User: The target is the Toprim domain of recombination protein RecR from Rhizobium meliloti: AVIIVVEDVADLWALERAGAMNAAYHVLGGTLSPLDGIGPEDLNIRGLIDRVAKGGVRELIIAVNATVEGQTTAHYITDQLEGMEVRITRLAHGVP

The starting binder is an antibody Fv: VH: EVQLVQSGAEVKKPGASVKVSCKASGYISPFDSIHWVRQAPGQGLEWIGGIIEFNGETIYRRKFQGRVTMTADTSTSTVYMELSSLRSEDTAVYYCARMGRRYLDYWGQGTLVTVSS VL: DVQVTQSPSSLSASVGDRVTITCRSSQSLNSSSNHPGFSWYLHKPGKAPQLLIYEISNRASGVPDRFSGSGSGTDFTLTISSLQPEDFATYYCMQNLHSPNTFGQGTKVEIK

In silico complex, binder last:
């Protein structure tokens, strides 16, 4: 299966409107932001890692915004999945 | 439990600088940040900016850009706020506070800075 | 910058009164984030501000049930259902959804 990771529901709507992919979505609920006090446990990252670890996910497409916070979040998720059998792809900001 | 202890009161002349410290005790995460808020006499609370202790990254309110510098010393769990080119309207109590999930949960005791000629 | 306007600026009330304080932001603070950026603080002279309500409606630890928060969009409300002597203070709201963080100008609650 393919999972597309997005920051929020608005991003999901934008990708659905573009007719992007026949894929499942995972909504993080934001990005890592220490200046706002938002750490990994404040986002839906643990559930994502568990979904991938359960198996059956062949590709994870990280479609978070290309901000500093988005890049930090993408990097963190990638590090947490190190050693798992999953292909990790990043999309540019706002691109289906 | 997090406790924030600030440096003592300061009296300064216009044009000088002041550097206030804020020492944190208790658990500090790479995802914690310390923010500075002031209150001038008879006025409300005013956010100045914030700093990520772990990497020193800062954000400043535009009004203070160019006059404020925040730094961190992770070896002592201390952050500093320096405000330069002081004016009488900078007289205020300055607070540091920890930012939790978009709210300020632990506050320092405050530091009175008085700017008078 | 997002402006946050509190009303009233001050009010006089008696112990036992129901008190309502409102904040209105110049921009919508609606977000699909799990962590809304709107909070309320109590401040007494000579003391540090104290968190009362976080994420619009959640009471901070140790805050009595008489305090409640609500709101969405541009309009947010703090309600004290039955004012107690220790509640005479100045109250501030803060938005943290849009940089820079901004406080309302404060509402001073005084004894009548």
């Amino acid at each position: 299966a393919v999972i597309i990771v997005v920051e929020d529901v608005a991003d999901l709507w934008a990708l659905e409107r573009a007719g992007a992919m026949n894929a499942a979505y995972h909504v993080l609920g934001g990005t890592l932001s220490p200046l706002d006090g938002i750490g990994p446990e404040d986002l839906n990252i643990r559930g994502l890692i568990d979904r991938v670890a359960k198996g059956g996910v062949r590709e994870l497409i990280i479609a978070v915004n290309a901000t500093v916070e988005g890049q930090t979040t993408a990097h963190y998720i990638t590090d947490q999945l190190e050693g798992m059998e999953v292909r990790i792809t990043r999309l540019a900001h706002g691109v289906p | 439990e997090v406790q924030l202890v600030q440096s003592g009161a300061e009296v300064k002349k216009p044009g000088a600088s002041v550097k206030v410290s804020c020492k944190a005790s208790g658990y500090i995460s790479p995802f914690d940040s310390i923010h500075w808020v002031r209150q001038a006499p008879g006025q409300g609370l005013e956010w100045i900016g914030g700093i990520i202790e772990f990497n020193g990254e800062t954000i400043y309110r535009r009004k203070f850009q160019g006059r404020v510098t925040m730094t961190a010393d992770t070896s002592t769990s201390t952050v500093y706020m320096e405000l330069s080119s002081l004016r009488s309207e900078d007289t205020a109590v300055y607070y540091c506070a920890r930012m939790g999930r978009r709210y300020l949960d632990y506050w320092g005791q405050g530091t009175l800075v008085t700017v008078s000629s | 910058d997002v402006q946050v306007t509190q009303s009233p600026s001050s009010l006089s009330a008696s112990v036992g009164d129901r008190v309502t304080i409102t904040c209105r932001s110049s921009q919508s603070l609606n977000s699909s984030s799990n962590h809304p950026g709107f909070s309320w603080y109590l401040h007494k002279p000579g003391k540090a501000p104290q968190l009362l309500i976080y994420e619009i409606s959640n009471r901070a630890s140790g805050v009595p049930d008489r305090f409640s928060g609500s709101g969405s969009g541009t309009d947010f409300t703090l309600t004290i259902s039955s004012l107690q002597p220790e509640d005479f203070a100045t109250y501030y709201c803060m938005q943290n959804l849009h940089s820079p963080n901004t406080f309302g100008q404060g509402t001073k609650v005084e004894i009548k």

Where do they meet?

Model: The antibody sits mainly on the target's loops and helical turns from Gly29 to Asp42, where nonpolar Pro34 and Leu35 lie beside acidic Asp36. Antibody residues carry H: or L: for the heavy or light chain, target residues have no prefix, and numbering is sequential along each chain. All structures and binding outcomes here are computed rather than measured.

User: What does H:Met99Thr do?

Model: H:Met99, in CDR-H3, rests against Asp36. The mutant is expected to be a weaker binder than the start, which remains the current lead. It has no reliable pose, but short, branched threonine probably cannot match methionine's reach.

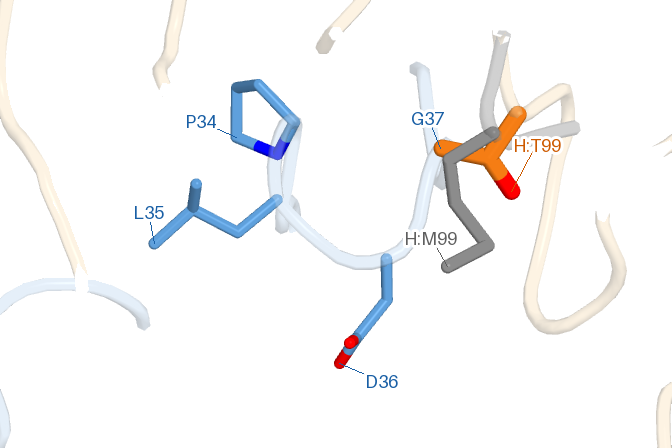
H:Met99Thr is overlaid on the earlier pose, with the old side chain gray, the new one orange and target residues Pro34 to Gly37 blue. Here and below, any dashes link polar atoms that lie close in one sampled model; the text follows the consensus of the predictions, so the two can differ.

User: What about H:Pro30Ile?

Model: This CDR-H1 proline only grazes Pro34. A weaker binder is expected, and its placement is uncertain. So slight a contact does not explain the loss; proline's rigid backbone may help shape the loop.

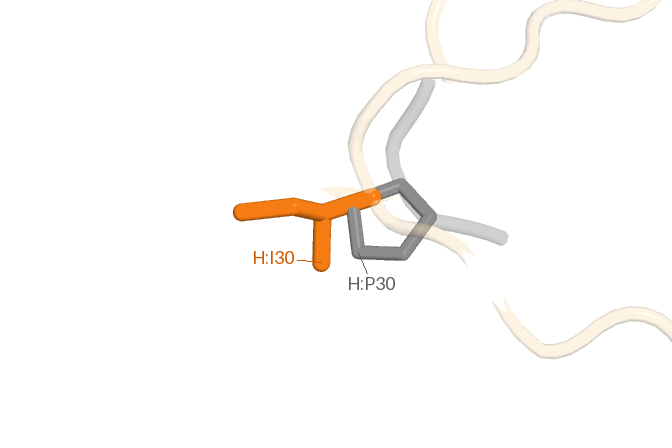
H:Pro30Ile is shown with no target residue near enough to draw.

User: And H:Phe31Met together with H:Arg102Lys?

Model: H:Phe31 in CDR-H1 lies against Leu32, Gly39 and Pro40. H:Arg102 in CDR-H3 holds Asp36 through packing, a salt bridge and a hydrogen bond between backbones. The double mutant is expected to be a weaker binder, with no dependable pose. Nonpolar character and positive charge are both retained, so shape may matter, though either mutation could be responsible.

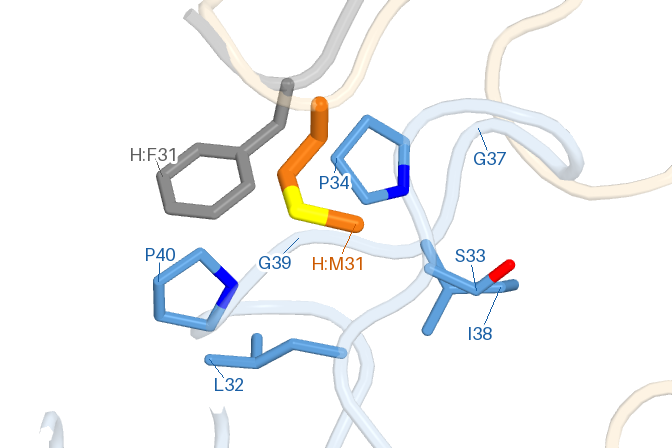
H:Phe31Met is overlaid on the earlier pose near target Leu32, Gly39 and Pro40.

User: How does H:Arg101Phe fare?

Model: H:Arg101, in CDR-H3, leans on Asp42. With phenylalanine, the antibody is expected to be a weaker binder. Its contacts are unresolved, but a nonpolar ring plausibly suits an acidic neighbour less well than arginine does.

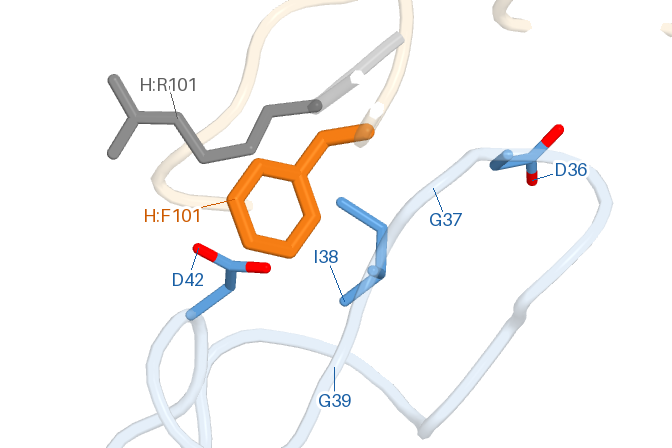
H:Arg101Phe is overlaid on the earlier pose beside target Gly37, Ile38 and Asp42.

User: What happens with H:Phe31Trp?

Model: This replaces the phenylalanine lying on Leu32, Gly39 and Pro40. The mutant is expected to be a stronger binder and becomes the current lead. Tryptophan keeps those contacts and adds Pro34, Thr72 and Tyr76, so its larger ring system probably covers this mostly nonpolar patch more fully.

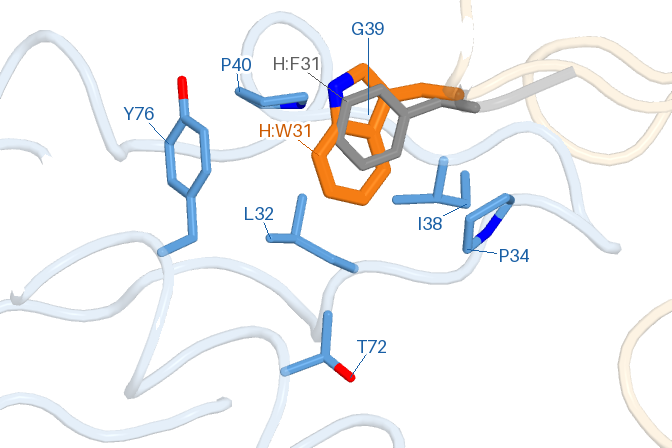
H:Phe31Trp is shown with target Leu32, Pro34, Pro40, Thr72 and Tyr76.

User: And L:Asn34Tyr, on the light chain?

Model: L:Asn34 in CDR-L1 touches Gly29, and their backbones share a hydrogen bond. Expected binding is about the same, so the current lead keeps asparagine. Tyrosine preserves both interactions and reaches Leu28, while L:Ser32 gains a hydrogen bond to Asp8. The backbone bond needs no particular side chain, which may explain the tolerance, but the additions bring no clear benefit.

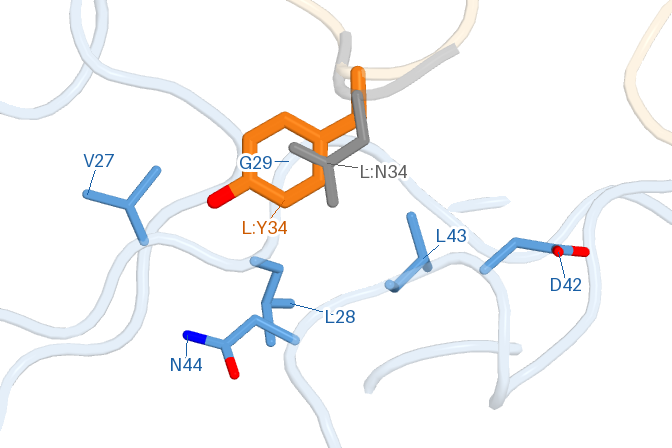
L:Asn34Tyr is shown beside target Leu28, Gly29 and Asp42.

User: What comes of H:Gly100His?

Model: This CDR-H3 glycine just brushes Asp36 and Gly37. Histidine is expected to make a stronger binder, and it joins H:Trp31 in the current lead. It touches the same residues just as lightly, and H:Ser33 loses its packing against Leu35, so the contacts do not explain the gain. Replacing flexible glycine might steady the loop.

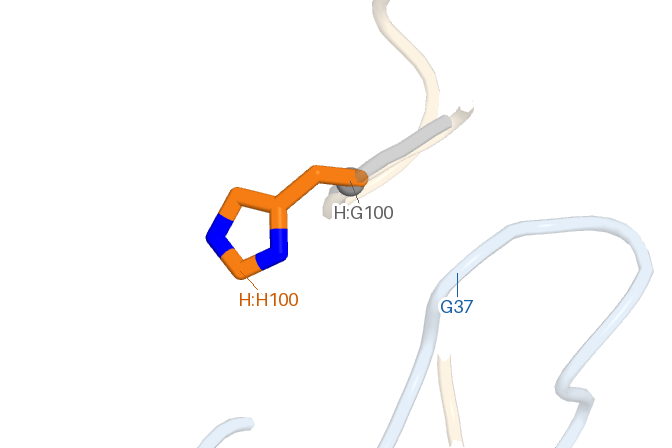
H:Gly100His is shown next to target Gly37.

User: How about H:Trp31Gln with L:Ser32Arg?

Model: H:Trp31 covers Leu32, Pro34, Gly39, Pro40, Thr72 and Tyr76, while L:Ser32 in CDR-L1 skims Asp8, Val9 and Gly29. This mutant is expected to be a much weaker binder than the current lead and cannot be placed reliably. Losing the broad aromatic surface is a likely cause, although the arginine may contribute.

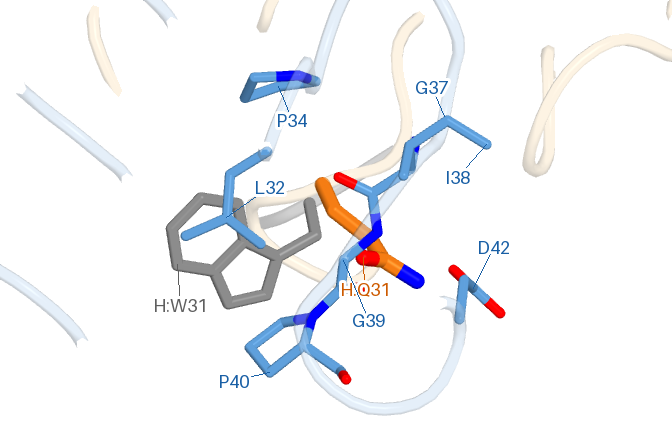
H:Trp31Gln is overlaid on the earlier pose near target Leu32, Pro34 and Pro40.

User: What is the effect of H:Ile51Asp?

Model: H:Ile51, in CDR-H2, makes only glancing contact with Leu35. The expectation is a weaker binder, so isoleucine stays. Aspartate makes the same marginal contact, which leaves the loss unexplained; a charge here may disturb the antibody's own packing.

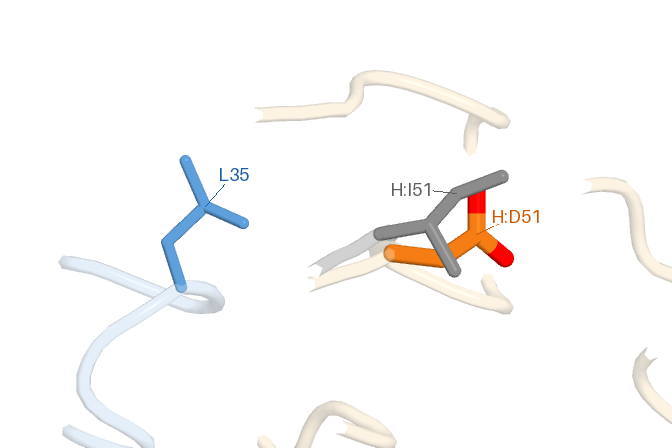
H:Ile51Asp is shown with target Leu35.

User: And H:His35Tyr plus L:Ser32Tyr?

Model: H:His35 in CDR-H1 hydrogen-bonds to the backbone of Leu35, and L:Ser32 lightly touches Asp8, Val9 and Gly29. The pair is expected to give a comparable binder, and neither mutation is kept. H:Tyr35 preserves the hydrogen bond, while L:Tyr32 settles against Asp8, Val9, Ala10 and Trp13. That extra surface may be worth little, or the two effects may cancel.

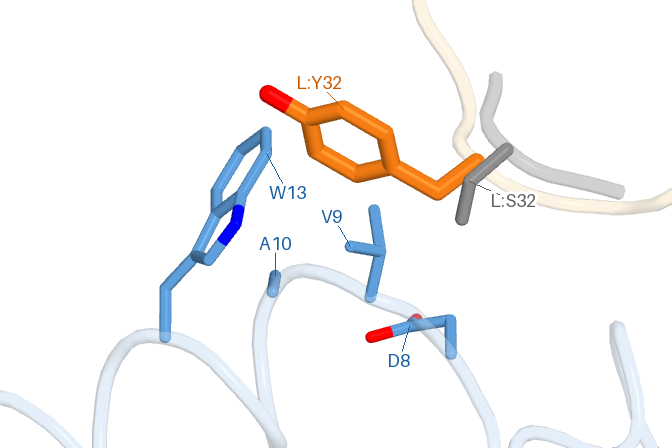
L:Ser32Tyr is shown with target Asp8, Val9, Ala10 and Trp13.

User: What do H:His100Phe and H:Arg101Tyr do together?

Model: H:His100 grazes Asp36 and Gly37. In the current lead, H:Arg101 lies against Asp42, forms a salt bridge with it and shares a backbone hydrogen bond with Gly37. A far weaker binder is expected, with no trustworthy pose. Losing the positive charge near Asp42 would fit both this and H:Arg101Phe, but the effect of H:His100Phe cannot be separated.

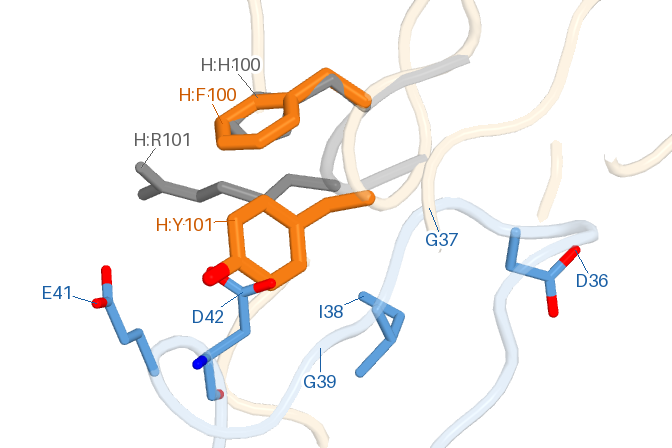
H:His100Phe and H:Arg101Tyr are overlaid on the earlier pose near target Asp36, Gly37 and Asp42.

User: What about H:Trp31Val with H:Ser33Tyr?

Model: H:Trp31 spans the patch around Leu32, Pro40 and Tyr76, and its CDR-H1 neighbour H:Ser33 hydrogen-bonds to the backbone of Pro34 and Leu35. The result is expected to be a much weaker binder, and its contacts cannot be assigned. Valine probably leaves the patch underfilled, and tyrosine may crowd the target's backbone; either could account for the drop.

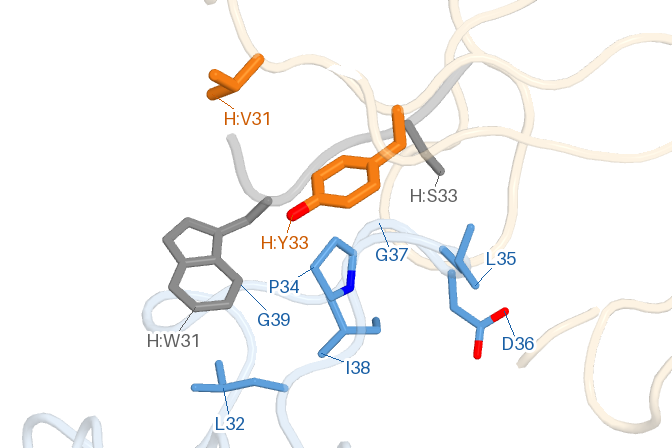
H:Trp31Val and H:Ser33Tyr are overlaid on the earlier pose near target Leu32, Pro34 and Leu35.

User: And H:Ile52Val with H:Phe54His?

Model: Both are in CDR-H2, where H:Ile52 rests on Pro34 and Leu35 and H:Phe54 has no consistent target contact. This mutant is expected to be a stronger binder, and both mutations enter the current lead. Valine keeps the same partners, histidine makes no lasting contact, and H:Ser33 regains its packing against Leu35. The smaller valine may let the target sit more snugly, but neither mutation can be credited alone.

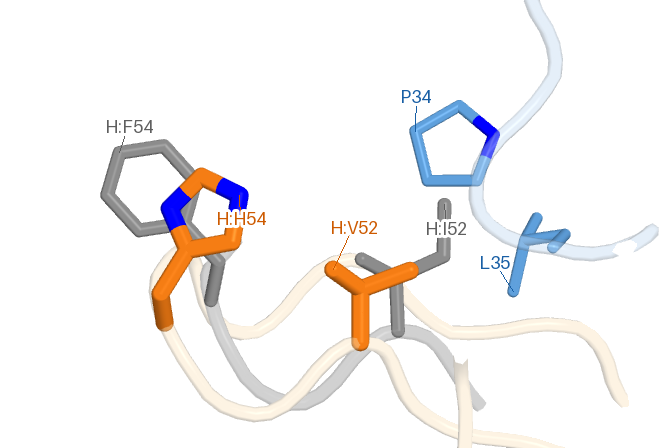
H:Ile52Val and H:Phe54His are shown with target Pro34 and Leu35.

User: How does H:Ser33Phe with L:Ser32His turn out?

Model: H:Ser33 hydrogen-bonds to the backbone of Pro34 and Leu35 and nestles against Leu35, while L:Ser32 now rests on Asp8. Together the mutations are expected to yield a far weaker binder, with no reliable pose. Phenylalanine removes serine's hydroxyl and, like tyrosine earlier, adds bulk. That suggests a tight space at H:Ser33, although both mutants carry a second change.

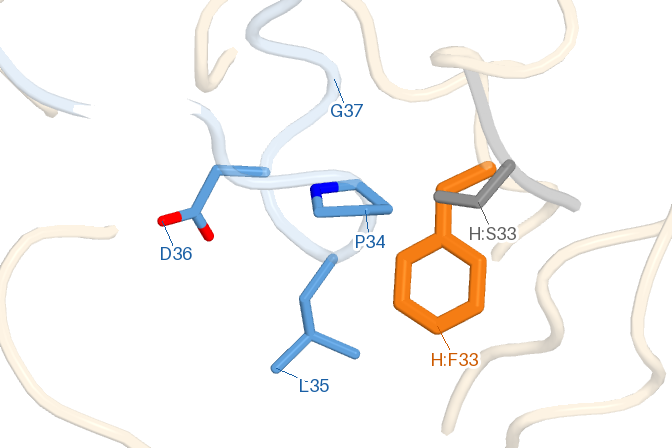
H:Ser33Phe is shown with target residues Pro34 to Gly37.

User: What does L:Ser33Thr change?

Model: In the current lead, this CDR-L1 serine only skims Gly29 and Gly30. The mutant is expected to bind about equally well, so serine stays. Threonine touches the same residues as lightly, and its extra methyl group probably finds little to engage.

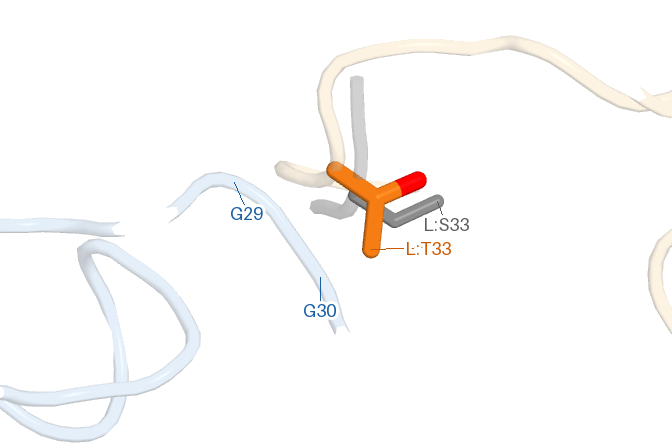
L:Ser33Thr is shown beside target Gly29 and Gly30.

User: Which design ranks highest overall?

Model: It is the current lead, carrying H:Phe31Trp, H:Ile52Val, H:Phe54His and H:Gly100His: VH: EVQLVQSGAEVKKPGASVKVSCKASGYISPWDSIHWVRQAPGQGLEWIGGIVEHNGETIYRRKFQGRVTMTADTSTSTVYMELSSLRSEDTAVYYCARMHRRYLDYWGQGTLVTVSS VL: DVQVTQSPSSLSASVGDRVTITCRSSQSLNSSSNHPGFSWYLHKPGKAPQLLIYEISNRASGVPDRFSGSGSGTDFTLTISSLQPEDFATYYCMQNLHSPNTFGQGTKVEIK

It is expected to be a much stronger binder than the start, though confidence in its modelled interface is moderate.

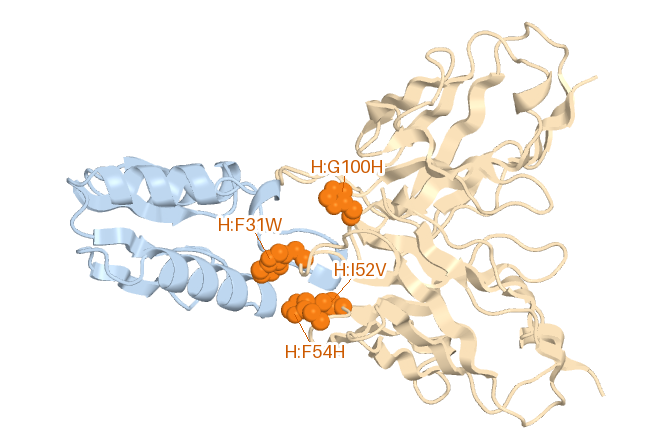
The final complex has the target in pale blue and the binder in pale orange, with side chains that differ from the start as orange spheres.

User: What does this target want from a binder?

Model: The predictions favor a large aromatic, H:Trp31, over Leu32, Pro34, Gly39, Pro40 and Tyr76. Around Leu35 they favor hydrogen bonds to the target's backbone from small H:Ser33 and from H:His35, with nonpolar packing from H:Val52 and H:Ile59. The acidic Asp36 and Asp42 appear to suit H:Arg102 and H:Arg101, supported by the long H:Met99. H:His100 is preferred to glycine, and H:His54 is favored alongside H:Val52, for less clear reasons.

On the light chain, L:Asn34 and L:His35 hold the target's backbone at Gly29 and Asp42, and mutants adding tyrosine contacts nearby show no clear predicted gain. The predictions argue against replacing H:Pro30 with isoleucine, H:Ile51 with aspartate, H:Met99 with threonine or H:Arg101 with an aromatic. On the evidence of paired mutations only, they also discourage shrinking H:Trp31 or adding bulk at H:Ser33.